Tuning a minibinder against an Enterobacteriaceae HNH endonuclease motif protein

The starting design is an 89-residue helical minibinder set against a short helix and the neighbouring strand and loops of the target, an HNH endonuclease signature motif containing protein from Enterobacteriaceae. All structures here are models, and the binding effects are predicted from them rather than measured.

Target: MQARIGQGNFRAECLRLYPAGPVTGITFQPLLRASHIKPWSACQTAKERLDPHNGLMLAAHIDTLFDSGWISFANEGDILISNHLDFVTCDKLNLPERIIALPKSSYNYLQWHREYIFKG

Starting binder: SKYLSDYQKARLFLKKMSPEDKEKLKRLVKEGNVEEFVRLTLKARKELGILPENYADFMAIVAAKAFGSEEVYEKMKKELEKELKKKLQ

Backbone model:
């Protein structure tokens, strides 16, 4: 119960790291979700769950792609797109090739996402 | 890179290709000249150092994006698969 209360602070901290959504450039905060890189359910500690470096500010459709493993990110900000995402959907999404370089404190979470969530 | 999908590799391929070669690819798609399209694309991707995971899918994406029609992807994929079997055996 108390771990879920900490999510309000998580969003506030993620917004400090990402005042604009790194994929879409959206600054209108109601359109952005504080998405866990390593999913809440996979985290072993409250520290991981509350760490803003385990978060990204993502628009809803990007969040859906990321959470389901259709996309991921390299540490340097390259967007990785799954080979299993169909051509028409991928082309219409018009995703950027690269976003900003991600903080080093996020690298372990990103590696976990690439390993266990990203569909390849 | 090993992380790039064939979609991303096709996008990179077209970005690196000369305007003259892009126009030639567009014409080959319009003419249905699959044999020459495959030959040019195999040569160009080797020169550019691009290694697709699935060559037929990569080329179908290249064709669709070069021609500007999503329909081209499905229409050409089977013909590309057939032609690639001849050249890569």
């Amino acid at each position: 119960m108390q771990a879920r209360i900490g999510q309000g602070n998580f969003r506030a901290e993620c917004l400090r790291l990402y005042p604009a959504g790194p994929v879409t450039g959206i600054t209108f905060q109601p359109l952005l979700r504080a998405s866990h890189i390593k999913p809440w359910s996979a985290c072993q500690t409250a520290k991981e769950r509350l760490d803003p470096h385990n978060g990204l500010m993502l628009a809803a459709h990007i969040d859906t792609l990321f959470d389901s493993g259709w996309i991921s990110f390299a540490n340097e900000g390259d967007i990785l797109i799954s080979n299993h995402l169909d051509f028409v959907t991928c082309d219409k999404l018009n995703l950027p090739e690269r976003i900003i370089a991600l903080p080093k404190s996020s690298y372990n979470y990103l590696q976990w996402h690439r390993e266990y969530i990203f569909k390849g | 890179s090993k992380y790039l999908s064939d979609y991303q590799k096709a996008r990179l391929f077209l970005k690196k290709m000369s305007p003259e070669d892009k126009e030639k690819l567009k014409r080959l798609v319009k003419e249905g000249n699959v044999e020459e399209f495959v030959r040019l694309t195999l040569k160009a991707r080797k020169e550019l150092g691009i290694l697709p995971e699935n060559y037929a899918d990569f080329m179908a994406i290249v064709a669709a994006k070069a021609f500007g029609s999503e329909e081209v992807y499905e229409k050409m994929k089977k013909e590309l698969e057939k032609e690639l079997k001849k050249k890569l055996q």

The binder's Tyr7, Ile61, Ala64, Lys65, Glu70 and Tyr73 surround target Phe87. Further along, binder Gln8 meets the target's strand, Arg11 and Lys15 form salt bridges with target Glu97, and Ser5, Asp6 and Glu53 gather at target Asn83. Every substitution is in the binder, and each variant is compared with the parent sequence, the best design up to that point.

Variant 1. Bottom line on Tyr7 to Trp, Lys15 to Arg and Glu70 to Gln: much poorer predicted binding. In helix 1, Tyr7 lies against target Phe87 and Cys90 and hydrogen-bonds to Asp91. Trp is bulkier and lacks that hydroxyl, while Gln70 cannot keep the salt bridge to target Lys92. No reliable pose emerges, so these are only candidate causes.

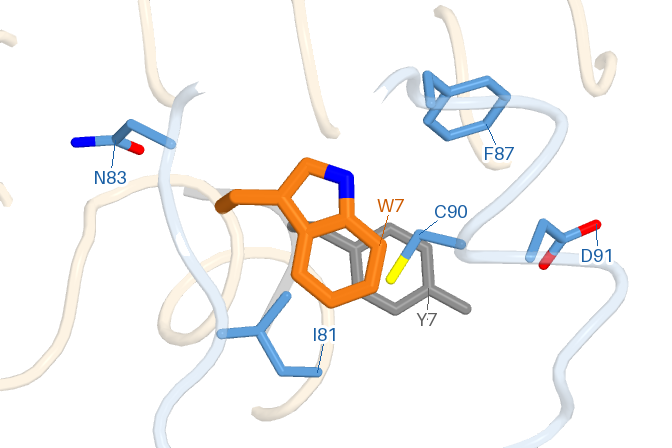
Tyr7 to Trp near target Phe87, Cys90 and Asp91, with the old side chain gray, the new one orange and target residues blue. Only one of the repeated predictions is pictured each time, with dashes for its possible hydrogen bonds; only those that persist from model to model count as bonds in the text.

Variant 2. The binder bearing Ser5 to Thr and Tyr7 to Glu is predicted to engage the target far less tightly than the parent sequence does. Its placement is uncertain. Thr is a mild change in the loop by target Asn83, but Glu replaces a ring with a negative charge beside target Asp91, making it the likelier culprit.

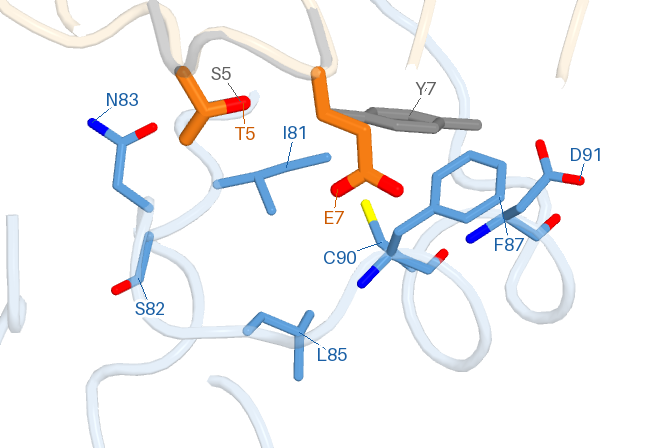
Tyr7 to Glu and Ser5 to Thr, laid onto the parent's pose near target Asn83, Phe87 and Asp91.

Variant 3. Relative to the parent sequence, Asp6 to Pro with Glu53 to Ile is predicted to bind worse. Both original residues hydrogen-bond to target Asn83, Asp6 through its backbone. Pro has no amide hydrogen and Ile no polar group, which may matter, though the model gives no dependable arrangement to check.

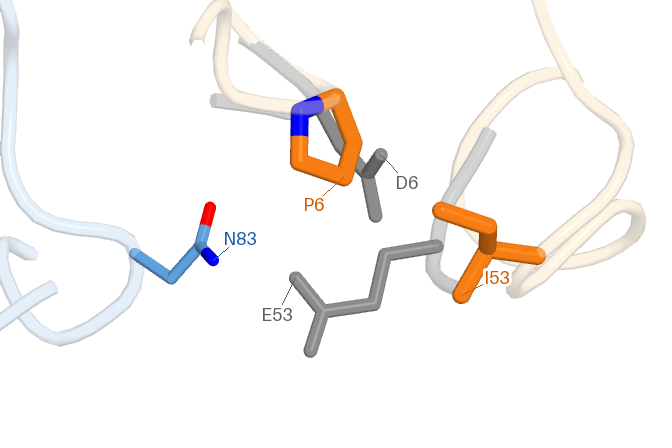
Asp6 to Pro and Glu53 to Ile beside target Asn83.

Variant 4. Bottom line on Tyr73 to Ile: a large predicted loss of binding. Tyr73 reaches from helix 5 to target Phe87, and this substitution alone leaves the docking uncertain. A short, branched side chain presumably cannot cover that ring as another aromatic does.

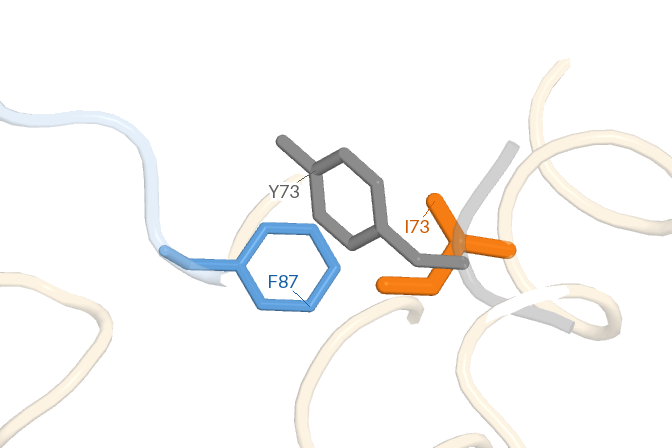
Tyr73 to Ile next to target Phe87.

Variant 5. With Gln8 to Leu, the binder is expected to hold the target much less tightly than its parent does. Gln8 rests on target Ile81 and hydrogen-bonds to the backbone of Ile79 and Ile81. Leu is similar in size but cannot satisfy a strand's polar backbone, which likely explains why no convincing pose remains.

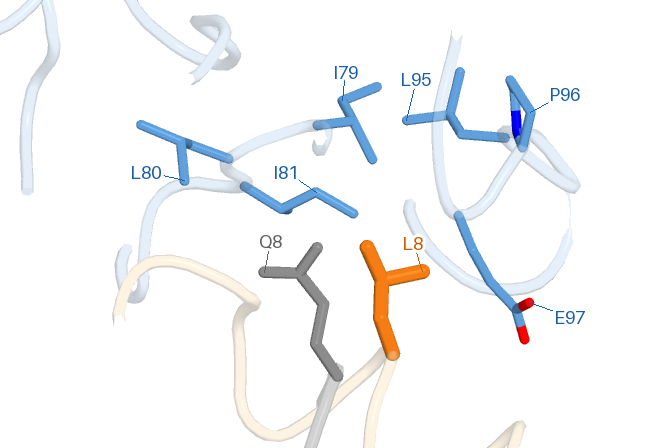
Gln8 to Leu by target Ile79, Leu80 and Ile81.

Variant 6. Against the parent sequence, the combination of Tyr7 to His, Lys15 to Arg and Glu70 to Leu is expected to bind far worse. His may be too short to reach target Asp91, and Leu70 gives up the pairing with target Lys92. Arg15 keeps its position's charge, but without a trustworthy complex the effects cannot be separated.

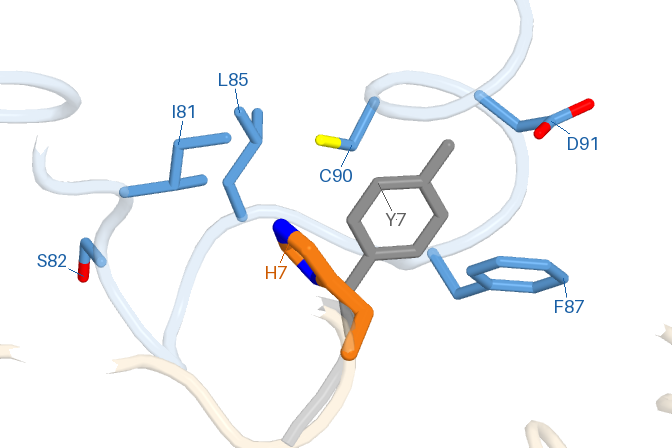
Tyr7 to His near target Phe87, Cys90 and Asp91.

Variant 7. The verdict on Tyr7 to Arg plus Glu53 to Pro: poorer computed binding. Arg could in principle pair with target Asp91, but it lacks Tyr's ring for packing against Phe87. Pro53 stiffens a loop and removes the side chain that bonded to target Asn83. The binding mode is unresolved, and either could be responsible.

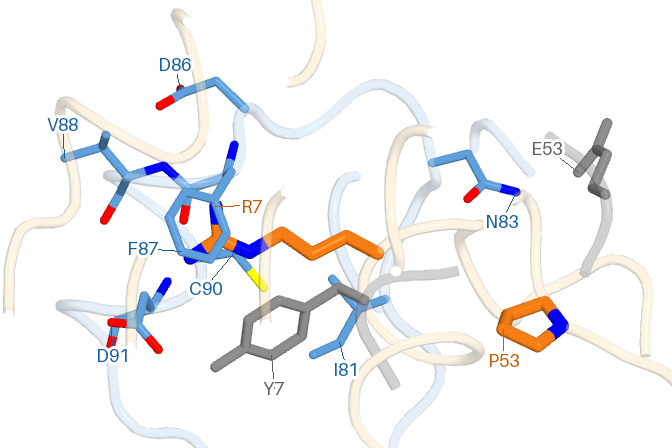
Tyr7 to Arg and Glu53 to Pro, laid onto the parent's pose near target Asn83, Phe87 and Asp91.

Variant 8. The binder bearing Asp6 to Glu and Glu70 to Ser is predicted to engage about as tightly as the parent sequence, which stays in place. Glu6 keeps the backbone bond to target Asn83, though Glu53's bond there disappears. Ser70 still touches target Phe87 but loses Val88 and the Lys92 salt bridge. It also removes a negative charge near target Asp91, so gains and losses may cancel.

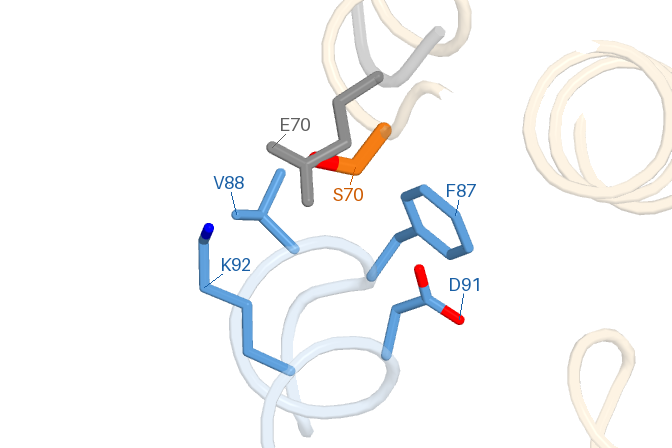
Glu70 to Ser near target Phe87, Val88, Asp91 and Lys92.

Variant 9. Relative to the parent sequence, Leu51 to Lys with Glu53 to Tyr is predicted to bind better, and both are carried forward. Loop position 51 makes no lasting target contact before or after, and Tyr53 only grazes target Asn83, where Glu had a hydrogen bond. That bond looks dispensable, but the contacts do not explain the gain.

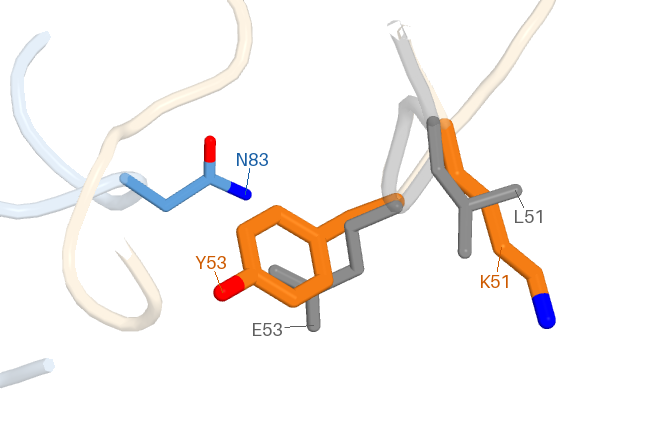
Glu53 to Tyr and Leu51 to Lys, with target Asn83.

Variant 10. Bottom line on Leu88 to Asn: predicted binding is essentially unaffected. This position in the binder's helix 5 stays clear of the target with either residue, which fits the result. The parent keeps Leu.

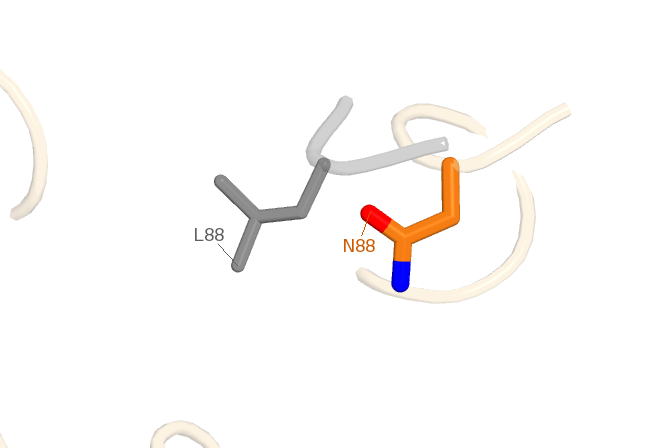
Leu88 to Asn, with no target residue close enough to draw.

Variant 11. Carrying Ser5 to Asp, Tyr7 to His and Gln8 to Tyr, the binder is modelled as engaging far less tightly than its parent. It finds no clear pose. Tyr7's ring, which in this parent also touches target Ile81, and Gln8's strand-binding amide go together. Variant 5 suggests that losing Gln8 could be enough.

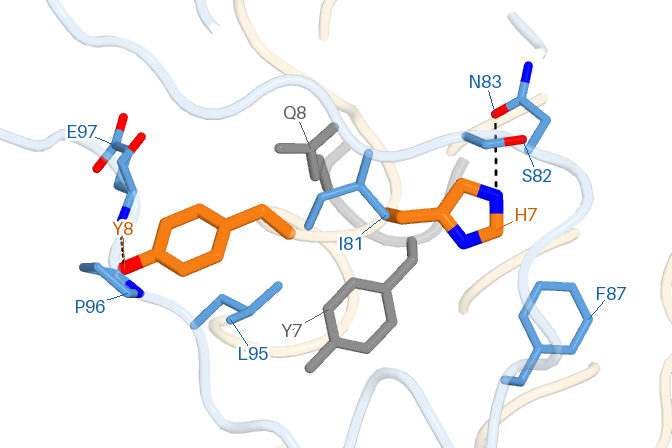
Tyr7 to His and Gln8 to Tyr near target Ile81, Phe87 and Leu95.

Variant 12. Compared with the parent sequence, the design with Ser5 to Val, Glu70 to Lys and Tyr73 to Trp is predicted to bind much worse. Lys70 turns an attraction to target Lys92 into possible repulsion, Trp73 may crowd target Phe87, and Val5 puts a nonpolar group by target Asn83. The pose is too doubtful to apportion blame.

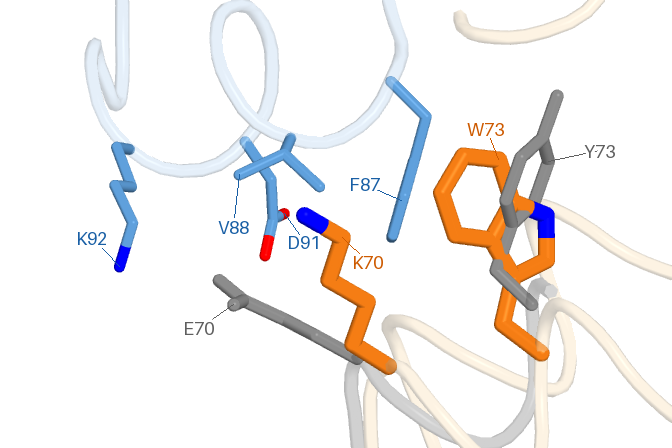
Glu70 to Lys and Tyr73 to Trp, laid onto the parent's pose near target Phe87 and Lys92.

Variant 13. The verdict on Tyr7 to Ala, Ile61 to Val and Ala64 to Arg: far poorer predicted binding. All three positions line the pocket for target Phe87, the latter two from helix 4. Shrinking two walls while adding a long charged chain to another plausibly ruins the fit, and no credible complex results.

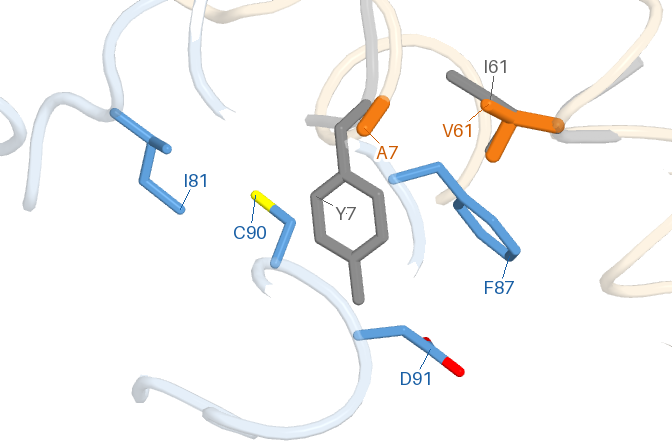
Tyr7 to Ala and Ile61 to Val, laid onto the parent's pose near target Phe87 and Cys90.

Variant 14. The binder bearing Asp57 to Gln and Glu70 to Tyr is predicted to engage more tightly than the parent sequence, and replaces it. Tyr70 spreads across target Phe87, Val88, Asp91 and Lys92, and hydrogen-bonds to Asp91, where Glu presented a like charge. That seems worth the lost Lys92 salt bridge. Gln57 in helix 4 newly brushes target Asn83 and may share the credit.

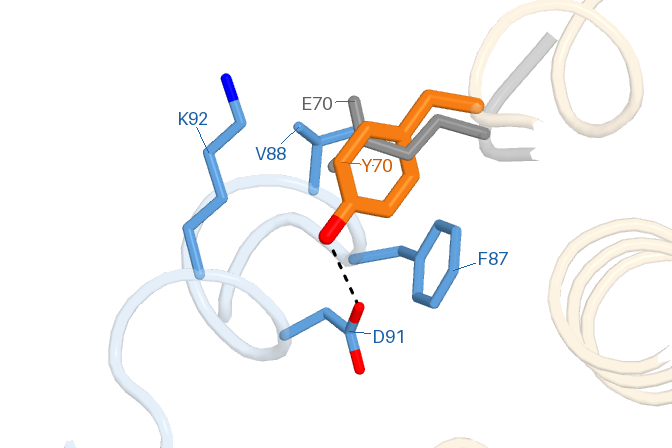
Glu70 to Tyr against target Phe87, Val88, Asp91 and Lys92.

Variant 15. Relative to the parent sequence, Gln57 to Glu is expected to bind better, so it is kept. A faint contact with target Asn83 gives way to an equally faint one with Phe87. The side chain gains a negative charge with little change in shape, but nothing in the contacts accounts for the improvement.

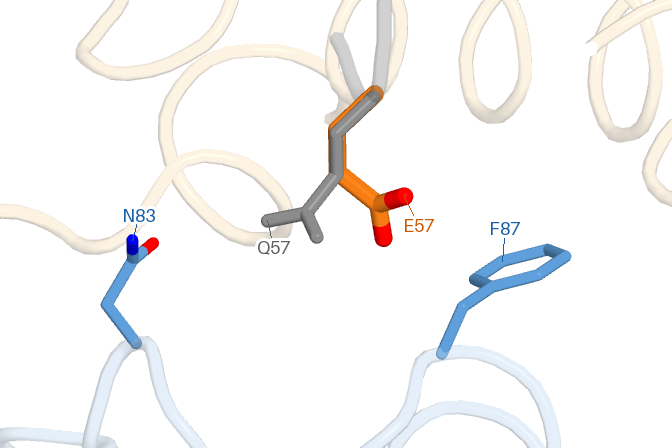
Gln57 to Glu near target Asn83 and Phe87.

Variant 16. Bottom line on Arg11 to Lys, Phe13 to Leu and Phe67 to Ala: improved predicted binding, and all three enter the parent sequence. Lys11 loses Arg's hydrogen bond to the backbone of target Leu95 and only skims Leu95 and Glu97. Positions 13 and 67 remain away from the target. Elsewhere, Tyr53 settles onto target Asn83 and Gln8 loses its bond to target Ile81. Repacking within the binder may have shifted the fit, though no single substitution can be credited.

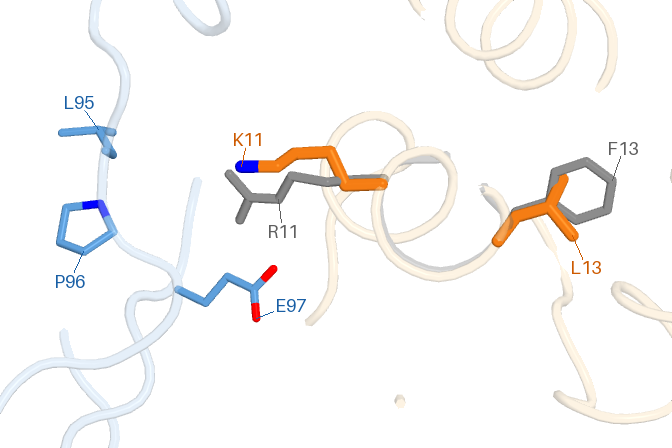
Arg11 to Lys and Phe13 to Leu, with target Leu95, Pro96 and Glu97.

Variant 17. With Tyr70 to Lys, the binder is expected to engage far less tightly than the parent sequence does. Lys makes only glancing contact with target Phe87, Val88, Asp91 and Lys92, and the hydrogen bond to Asp91 is gone. Lost packing and a positive charge beside target Lys92 likely outweigh any attraction to Asp91.

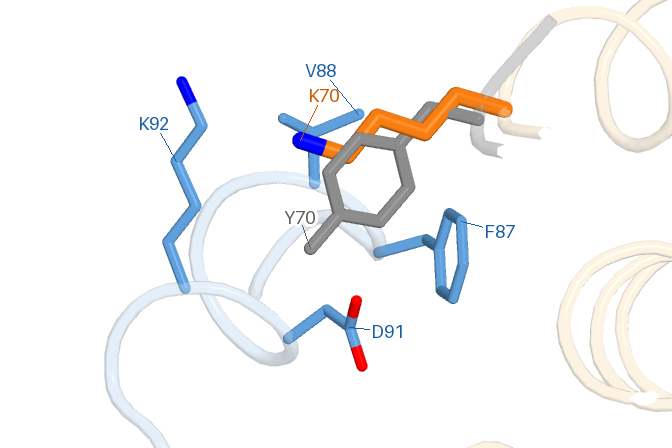
Tyr70 to Lys near target Phe87, Val88, Asp91 and Lys92.

The best design overall is variant 16, which has a confidently modelled interface and is predicted to bind far better than the start. It carries Lys11, Leu13, Lys51, Tyr53, Glu57, Ala67 and Tyr70.

Final binder: SKYLSDYQKAKLLLKKMSPEDKEKLKRLVKEGNVEEFVRLTLKARKELGIKPYNYAEFMAIVAAKAAGSYEVYEKMKKELEKELKKKLQ

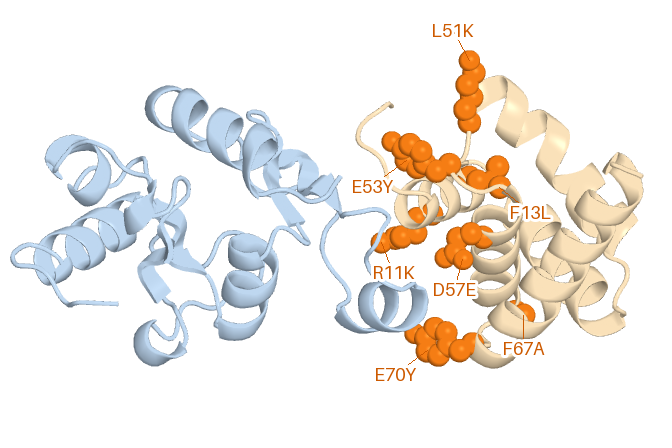
The final complex, with the target pale blue, the binder pale orange and side chains that differ from the start as orange spheres.

For this target, the predictions favor enclosing Phe87 with the binder's Tyr7, Tyr70 and Tyr73, backed by Ile61, Ala64 and Lys65. Tyr suits positions 7 and 70 because it can pack while hydrogen-bonding to target Asp91, which also pairs with Lys65. Single substitutions support Tyr at 70 and 73. Every variant replacing Tyr7 fares worse in the predictions, but always alongside other changes.

Beyond the pocket, the models favor Gln8's amide on the backbone of target Ile79, and Glu over Gln at binder position 57. The best design also keeps Lys15 paired with target Glu97, and Ser5, the Asp6 backbone and Tyr53 at target Asn83. The original hydrogen bonds from Arg11 and Glu53 appear expendable. The predictions argue against Leu at 8, Ile at 73 and Lys at 70, and suggest caution about shrinking or crowding the pocket around target Phe87.